The target is the ATP synthase F1 complex delta/epsilon subunit N-terminal domain-containing protein from the Parcubacteria group.

Target sequence: MNTEKTTVTTTGRVIVGRVPDLKVVVRDREGVLYEGVAQSVTSYNTTGEFDILPLHANFISIITGKIIIRSEGISARTIQLQTGILKVSENTVEVYLGILR

Starting nanobody, numbered sequentially rather than by an antibody scheme: QVKLQESGGGLVQPGESLTLSCAVSVRISDFRSVGWYRQAPGKQREMVASINSGGNTEYLDSVKGRFTVSRDNTKNTVKLQMNSLKPEDTAIYYCNAFTYEGDDAVHYWGQGTQVTVSS

Predicted starting complex, target first:
């Protein structure tokens, strides 16, 4: 939850309350491959590379290649895939990995 | 030192247009994305529009078809064209730039510019 009384500063690098982390769930036909929180999720669609950040607008896309999950304080996690569906809503990223194993 | 300076906010009537501009003190091509967020009183901040380094744009559903984000890499500016403004668009609009610094996701924010659409 952002603080309700946080003031925007003029320094250009403004931490106006802490934004919540993304919630991320990656699953395939057999179950959950990843569940956790992240600062960003990177993947790829027909328009190219894209990032999902906290408080992202609603979004749905077919994705390919890989998913890169970045969390504060740890190394990025990469999950390879051929085809999947990525959906963003309510600060949550849900990924349904492709049918190929 | 990264600075973002918004301009172009103001008071308008429903149906009118505004253009917000954000001057960025460093090359905007160095960021993975730039864009605009807004926050109305008593509400959570929300992404309005973004444009990434490849030129791809994303929009909040309620502004699609009315708002257009663009950038000018040579002038280091990010713009938000807001057409057909509605009272529900009333908010402080913040310029945002995002990149990775090492493994960290880093956001830079402007101070915000007020947009008020009278009812």
């Amino acid at each position: 939850m952002n603080t309700e009384k946080t003031t925007v500063t003029t320094t250009g690098r403004v931490i106006v309350g802490r934004v919540p982390d993304l919630k991320v769930v990656v699953r395939d036909r057999e179950g959950v491959l990843y569940e956790g929180v992240a600062q960003s999720v990177t993947s790829y669609n027909t328009t190219g590379e894209f990032d999902i950040l906290p408080l992202h607008a609603n979004f749905i896309s077919i994705i390919t290649g890989k998913i890169i999950i970045r969390s504060e304080g740890i190394s990025a996690r990469t999950i390879q895939l051929q085809t999947g569906i990525l959906k963003v809503s309510e600060n949550t990223v849900e990924v349904y990995l492709g049918i190929l194993r | 030192q990264v600075k973002l300076q918004e301009s172009g906010g103001g008071l308008v009537q429903p149906g009118e247009s505004l253009t917000l501009s954000c001057a960025v003190s460093v090359r905007i091509s160095d960021f993975r994305s730039v864009g605009w967020y807004r926050q109305a009183p008593g509400k959570q901040r929300e992404m309005v529009a973004s444009i990434n380094s490849g030129g791809n744009t994303e929009y909040l559903d309620s502004v699609k078809g009315r708002f257009t984000v663009s950038r000018d890499n040579t002038k280091n500016t990010v713009k938000l064209q807001m057409n057909s403004l509605k009272p529900e668009d009333t908010a402080i609009y913040y310029c945002n730039a995002f990149t990775y610094e090492g493994d960290d996701a880093v956001h830079y924010w402007g101070q915000g510019t007020q947009v008020t659409v009278s009812s």

All structures and binding changes here are computed predictions, not measurements.

The first design carries Y108L, in the binder's CDR3. Predicted outcome: essentially no change in affinity. Tyr108 lies against the target's Arg13, whereas leucine meets target Thr10 in a shifted pose. One contact appears to substitute for the other, and the starting nanobody remains the incumbent.

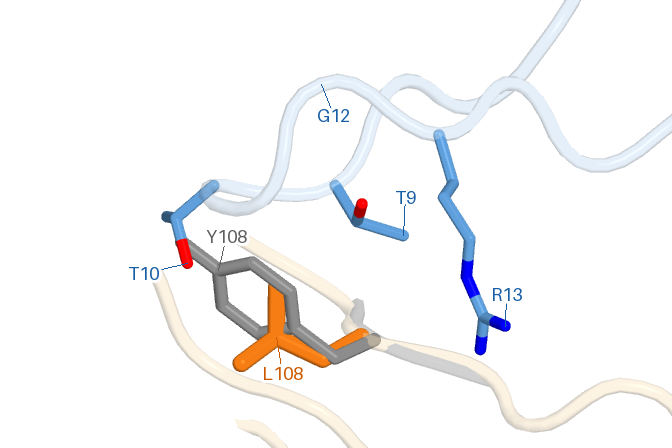
Y108L near target Thr10, Gly12 and Arg13, with the old side chain gray, the new one orange and target residues blue. Dashes in these pictures mark polar contacts in a single prediction; only those that persist from model to model count as bonds in the text.

As a result of A105P, also in CDR3, predicted affinity is gained. Alanine only grazes the target's Gln39, while proline rests against Gln39, Arg70 and Ser71. The pose shifts, bringing binder Arg45 against target Val16 and binder Asp104 against target Glu72. Proline adds nonpolar surface and restricts the backbone, and either property could help seat the loop. This design becomes the incumbent.

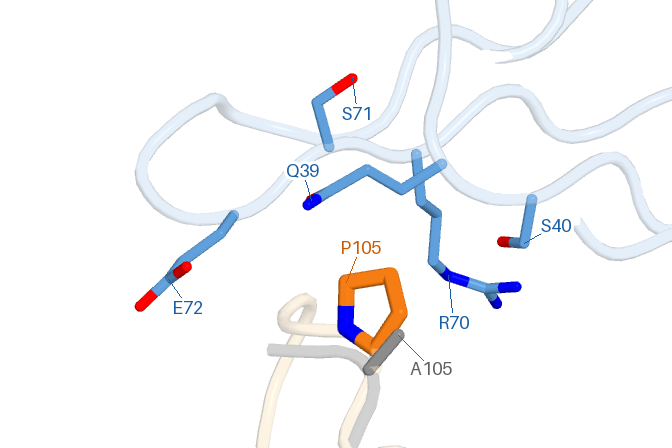
A105P beside target Gln39, Arg70 and Ser71.

The Y100K variant is expected to bind about as well as the incumbent. In CDR3, Tyr100 hydrogen-bonds to the target's Ser40, Thr42, Asp51 and Arg70. Lysine gives up these bonds and places its positive charge near Arg70, although it still leans on that residue. The tolerance suggests that the tyrosine's polar network contributes less than its appearance implies. The swap is not retained.

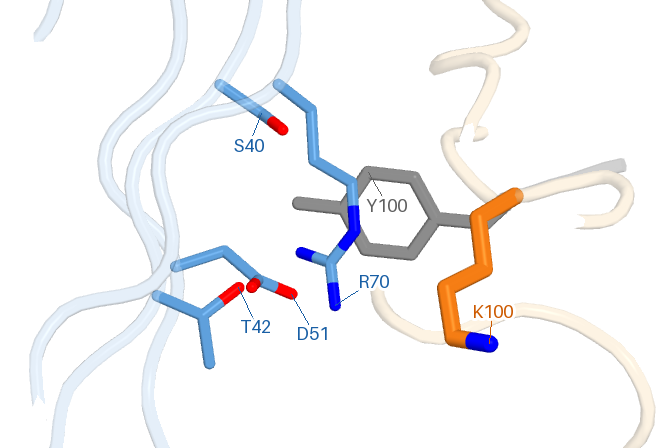
Y100K with target Ser40, Thr42, Asp51 and Arg70.

Computed against the incumbent, Y59N, Y100F and D103Q together are negative for binding. Binder position 59, in CDR2, only brushes target Ala57 with either side chain. Phe100 stays against target Ser40 and Arg70 but lacks the hydrogen-bonding hydroxyl, and Gln103 loses the aspartate's bond to the backbone of target Ala76. The cost cannot be assigned to one swap, and none is kept.

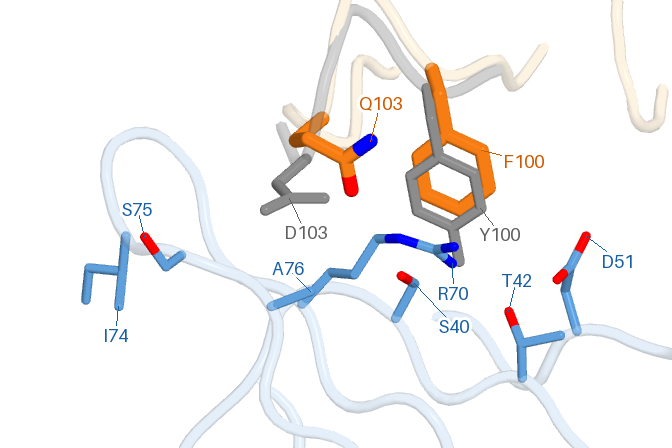
Y100F and D103Q with target Ser40, Asp51, Arg70 and Ala76.

The next design carries H107W, in CDR3. Predicted outcome: a large gain of affinity. Histidine contacts the target's Leu53, but tryptophan spreads across Val14, Val16, Leu53 and Pro54. In the shifted pose, its backbone also hydrogen-bonds to that of target Val14. The broad indole ring probably buries a hydrophobic patch that histidine is too small and polar to cover. This design takes over as the incumbent.

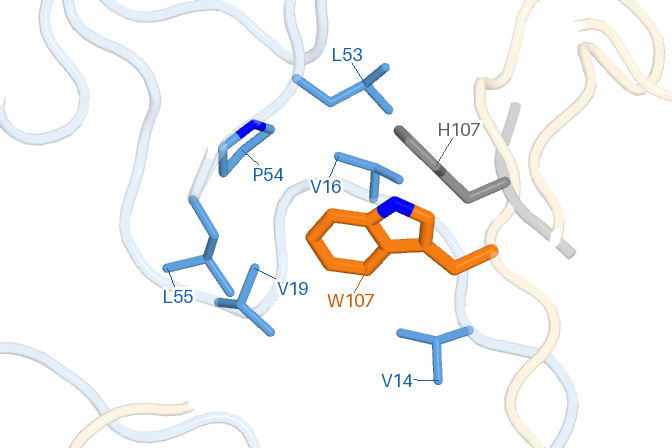
H107W among target Val14, Val16, Leu53 and Pro54.

With Y59A, E101D and V106Y, predicted affinity falls steeply. Ala59 loses a marginal contact with target Ala57. In CDR3, the shorter Asp101 no longer forms the glutamate's salt bridge with target Arg13, and Tyr106 lies on target Val16 where valine lay on Arg13. The pose also moves. Releasing Arg13 is a plausible cause, though the swaps are not tested separately, and the incumbent stands.

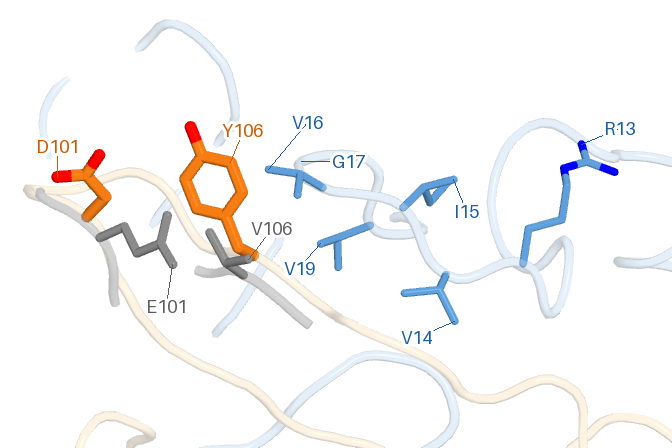
V106Y and E101D near target Arg13 and Val16.

The N56G variant, altered in CDR2, is expected to bind far worse. Asparagine sits against Thr47 in a target loop, and glycine holds no stable contact. Farther away, binder Asp104 leaves target Ile15 and binder Trp107 loses its packing against target Val14. The asparagine may anchor this edge of the interface, or glycine may make CDR2 too flexible. Asn56 stays.

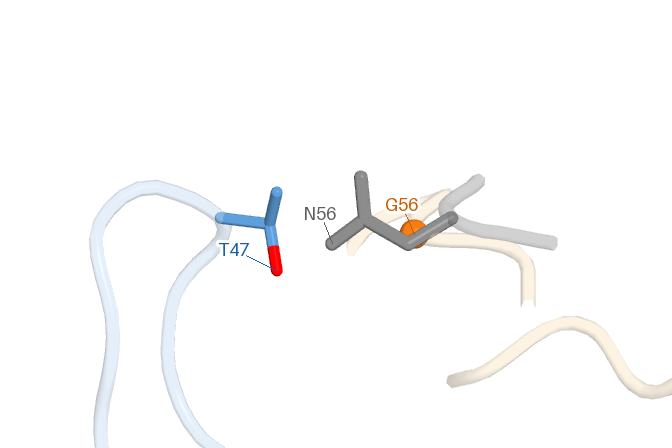
N56G beside target Thr47.

Set against the incumbent, the combination of E58Y, P105A and W107H is computed to be strongly negative for binding. Tyr58, in CDR2, adds target His56 to the glutamate's contact with Phe59. However, Ala105 loses the proline's packing and backbone bond with target Val16, and His107 retains only target Leu53. Undoing both earlier gains probably explains the decline, so little is learned about Tyr58. The design is discarded.

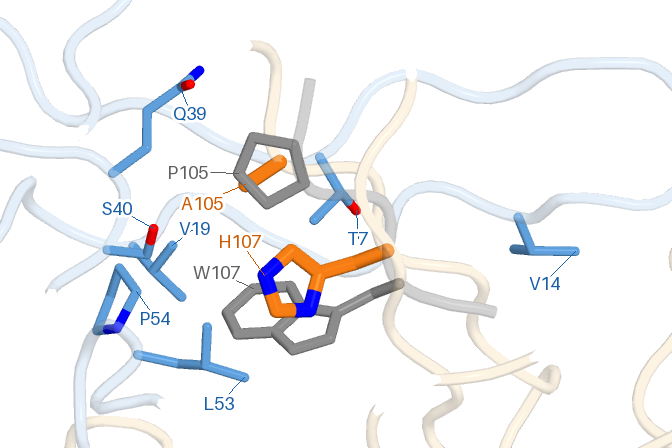
W107H and P105A with target Val14, Gln39, Leu53 and Pro54.

Another design combines E58Y, F98D and Y100W. Predicted outcome: a large loss of affinity. The variant has no reliable pose, so only the old contacts can be described. In the incumbent, Phe98 of CDR3 covers target Asp51 and Leu53; an aspartate there would remove nonpolar surface and put a negative charge beside Asp51. This is a reasonable suspect, but the other swaps may contribute, and all are dropped.

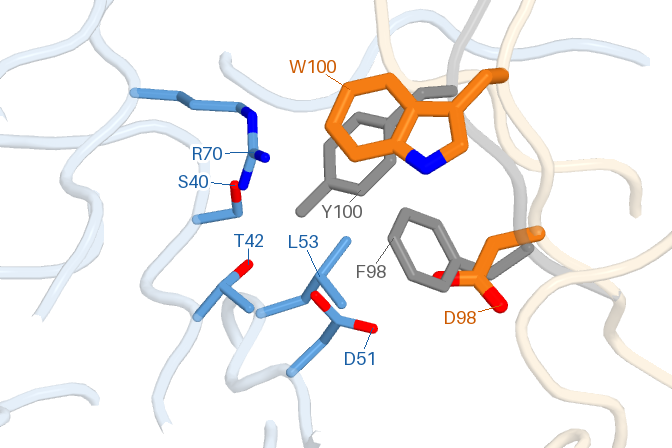
Y100W and F98D, laid onto the earlier design's pose, with target Ser40, Asp51, Leu53 and Arg70.

As a result of E58F, T99R and Y100F, affinity is predicted to rise. Where Glu58 meets only target Phe59, phenylalanine nestles among Phe50, His56 and Phe59, an aromatic cluster well suited to another ring. Binder position 99 has no lasting contact before or after, and Phe100 gives up the tyrosine's hydrogen bonds while remaining on target Arg70. The new aromatic packing is the most visible explanation, although it is not isolated. All three swaps pass into the new incumbent.

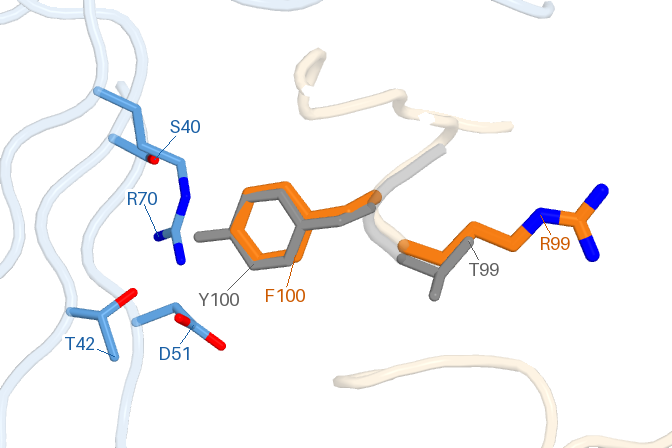
Y100F and T99R with target Ser40, Thr42, Asp51 and Arg70.

The F100L variant is expected to bind worse. Leucine still touches target Arg70, but the pose shifts: binder Glu101 loses its salt bridge to target Arg13, and binder Pro105 its backbone bond to target Val16. The ring may help hold CDR3 in its present arrangement, although lysine's tolerance in an earlier design argues against a general need for an aromatic residue. Phe100 is retained.

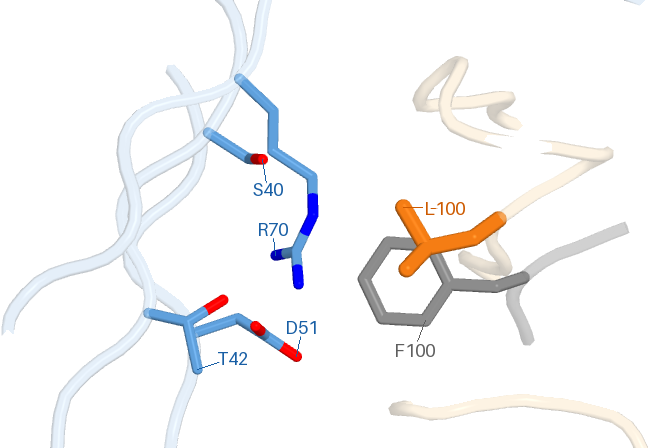
F100L near target Asp51 and Arg70.

Computed against the incumbent, R32H in CDR1 is strongly negative for binding. Arg32 forms salt bridges with the target's Glu49 and Asp51, and with histidine no dependable pose emerges. Being shorter and mostly uncharged at neutral pH, histidine probably cannot serve this acidic pair. The arginine stays.

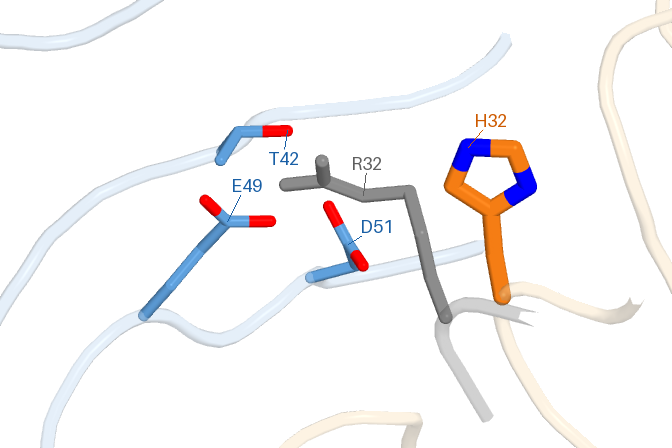
R32H with target Glu49 and Asp51.

The following design carries Y108F. Predicted outcome: affinity is about unchanged. Tyr108 now both lies against target Arg13 and hydrogen-bonds to it, and phenylalanine keeps only the packing. The hydroxyl therefore seems dispensable, but removing it offers no advantage and the incumbent remains.

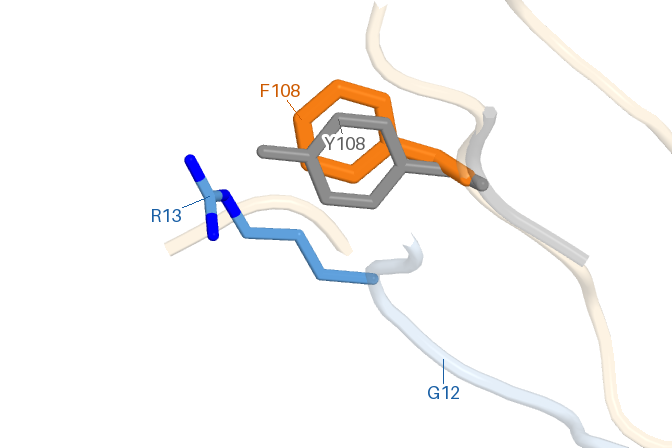
Y108F beside target Gly12 and Arg13.

With F58Y, F100Y and P105A, much predicted affinity is lost. Tyr58 keeps target His56 and Phe59 but not Phe50, and binder Asn52 loses its bond to the backbone of target Glu49. Ala105 preserves the contacts with target Val16 but leaves Gln39. Tyr100 recovers its hydrogen bonds to target Ser40, Thr42, Asp51 and Arg70, yet these do not rescue the design. The lost packing may matter more, though no swap can be singled out, and none is adopted.

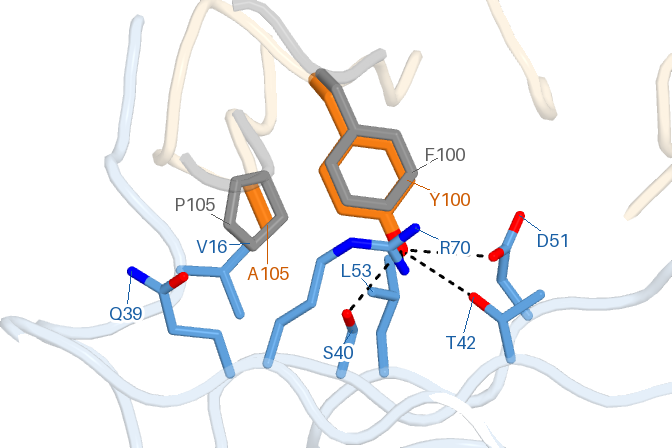
F100Y and P105A with target Val16, Gln39, Ser40, Asp51 and Arg70.

The F98I variant is expected to bind much more weakly. Isoleucine retains target Leu53 but no longer covers Asp51. As the pose shifts, the binder's Glu101, Asp104 and Pro105 lose their respective links to target Arg13, Ile15 and Val16. Hydrophobicity alone thus seems insufficient, and the flat ring may support the rest of CDR3. Phe98 is kept.

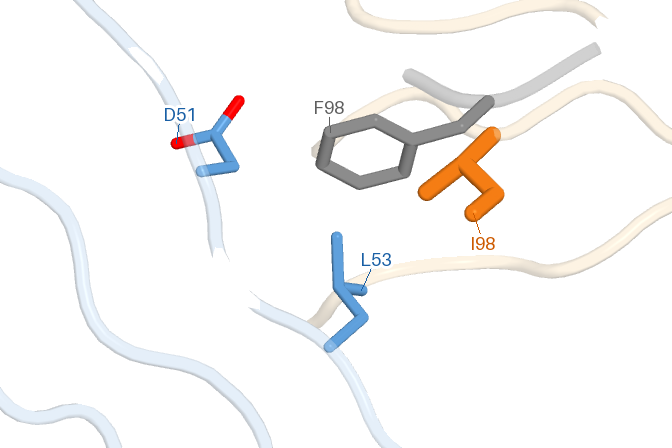
F98I with target Asp51 and Leu53.

Compared with the incumbent, N52M, F98L and D103N are together computed to be strongly unfavorable for binding. In CDR2, Met52 trades the asparagine's hydrogen bond to the backbone of target Glu49 for packing against Phe50 and Asp51. Leu98, like isoleucine, holds target Leu53 without Asp51, while binder position 103 remains peripheral. The result is consistent with a need for Phe98, although the lost bond may also count. The design is set aside.

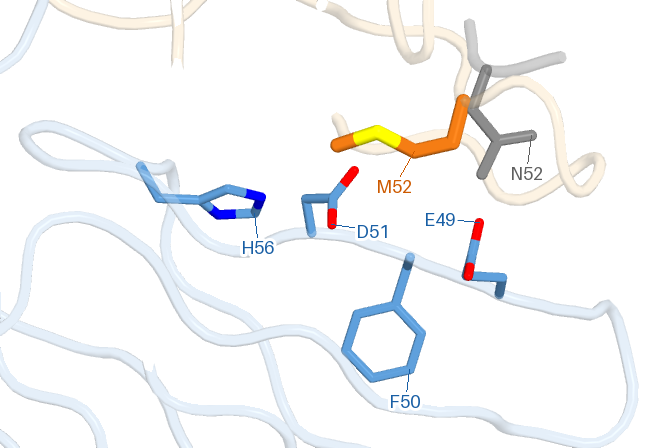
N52M among target Glu49, Phe50, Asp51 and His56.

A further design combines F58L, D104K and P105N. Predicted outcome: a large loss of affinity. Leu58 no longer reaches target Phe50, and Lys104 loses the aspartate's contact with target Ile15. Asn105 gains a hydrogen bond to target Ser40 but releases Val16. In the altered pose, binder Glu101 and Val106 also leave target Arg13. The damage is too widespread to trace to one swap, and the incumbent holds.

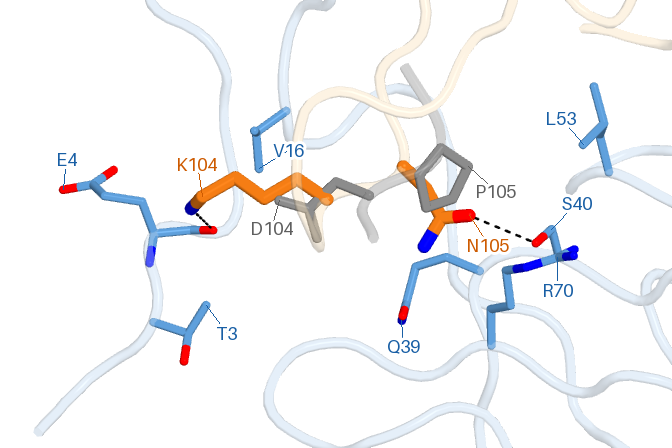
P105N and D104K with target Val16, Gln39 and Ser40.

As a result of W107I, predicted affinity is lost. Tryptophan here spans target Val14, Val16, Leu53, Pro54 and Leu55, whereas isoleucine, like the original histidine, reaches only Leu53. The backbone bond to Val14 disappears as the pose shifts. Since polar and nonpolar smaller residues both fall short, the breadth of the indole is probably what matters. Trp107 remains.

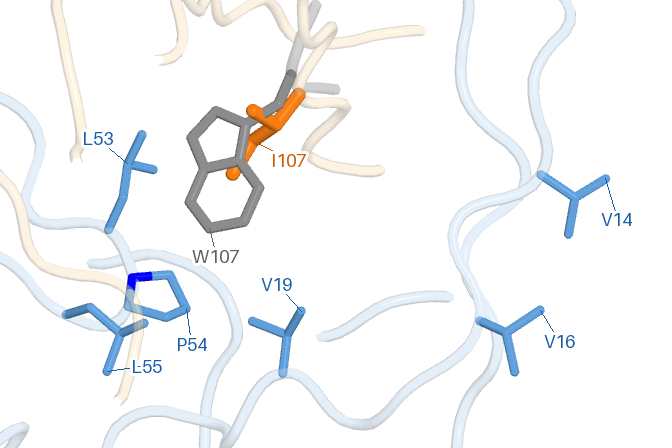
W107I with target Val14, Val16, Leu53, Pro54 and Leu55.

The D104S variant is expected to bind about the same. Asp104 rests against target Ile15, while serine only skims Ile15 and Gln39. Neither that packing nor the negative charge appears to contribute much, and the swap is not carried forward.

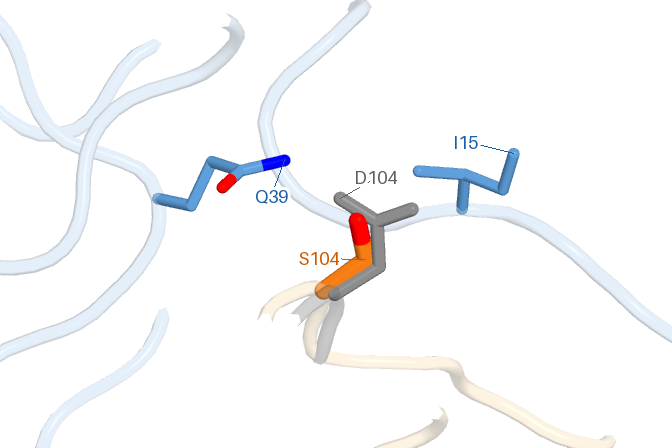
D104S near target Ile15 and Gln39.

The best design overall carries E58F, T99R, Y100F, A105P and H107W. It is predicted to bind far better than the starting nanobody, with a confidently modelled interface.

Final sequence: QVKLQESGGGLVQPGESLTLSCAVSVRISDFRSVGWYRQAPGKQREMVASINSGGNTFYLDSVKGRFTVSRDNTKNTVKLQMNSLKPEDTAIYYCNAFRFEGDDPVWYWGQGTQVTVSS

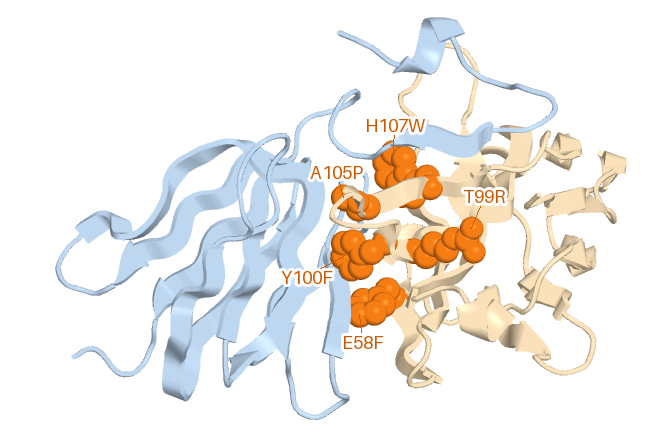
The final complex, with the target pale blue, the binder pale orange and the side chains that differ from the start as orange spheres.

The predictions favor a binder that covers this target's nonpolar surfaces with rings and secures them with a few polar anchors. The clearest preferences are tryptophan at binder position 107, across the patch from target Val14 and Val16 to Leu53, Pro54 and Leu55, and phenylalanine at 98, over target Asp51 and Leu53. Binder Arg32 supplies a long, positive side chain to target Glu49 and Asp51, and binder Asn56 holds target Thr47. Proline is favored at binder position 105, beside target Val16 and Gln39, as is phenylalanine over leucine at 100, against target Arg70. Binder Phe58 in the target's aromatic cluster, Glu101 at target Arg13 and Asn52 at the backbone of target Glu49 also look useful, although they are changed only in combinations.

Binder positions 104 and 108 tolerate the swaps tried singly, and the hydrogen bonds of a tyrosine at 100 appear unnecessary. The predictions disfavor histidine at 32, glycine at 56, smaller aliphatic replacements for the rings at 98, 100 and 107, and changes that draw CDR3 away from the target strand running from Arg13 toward Val16.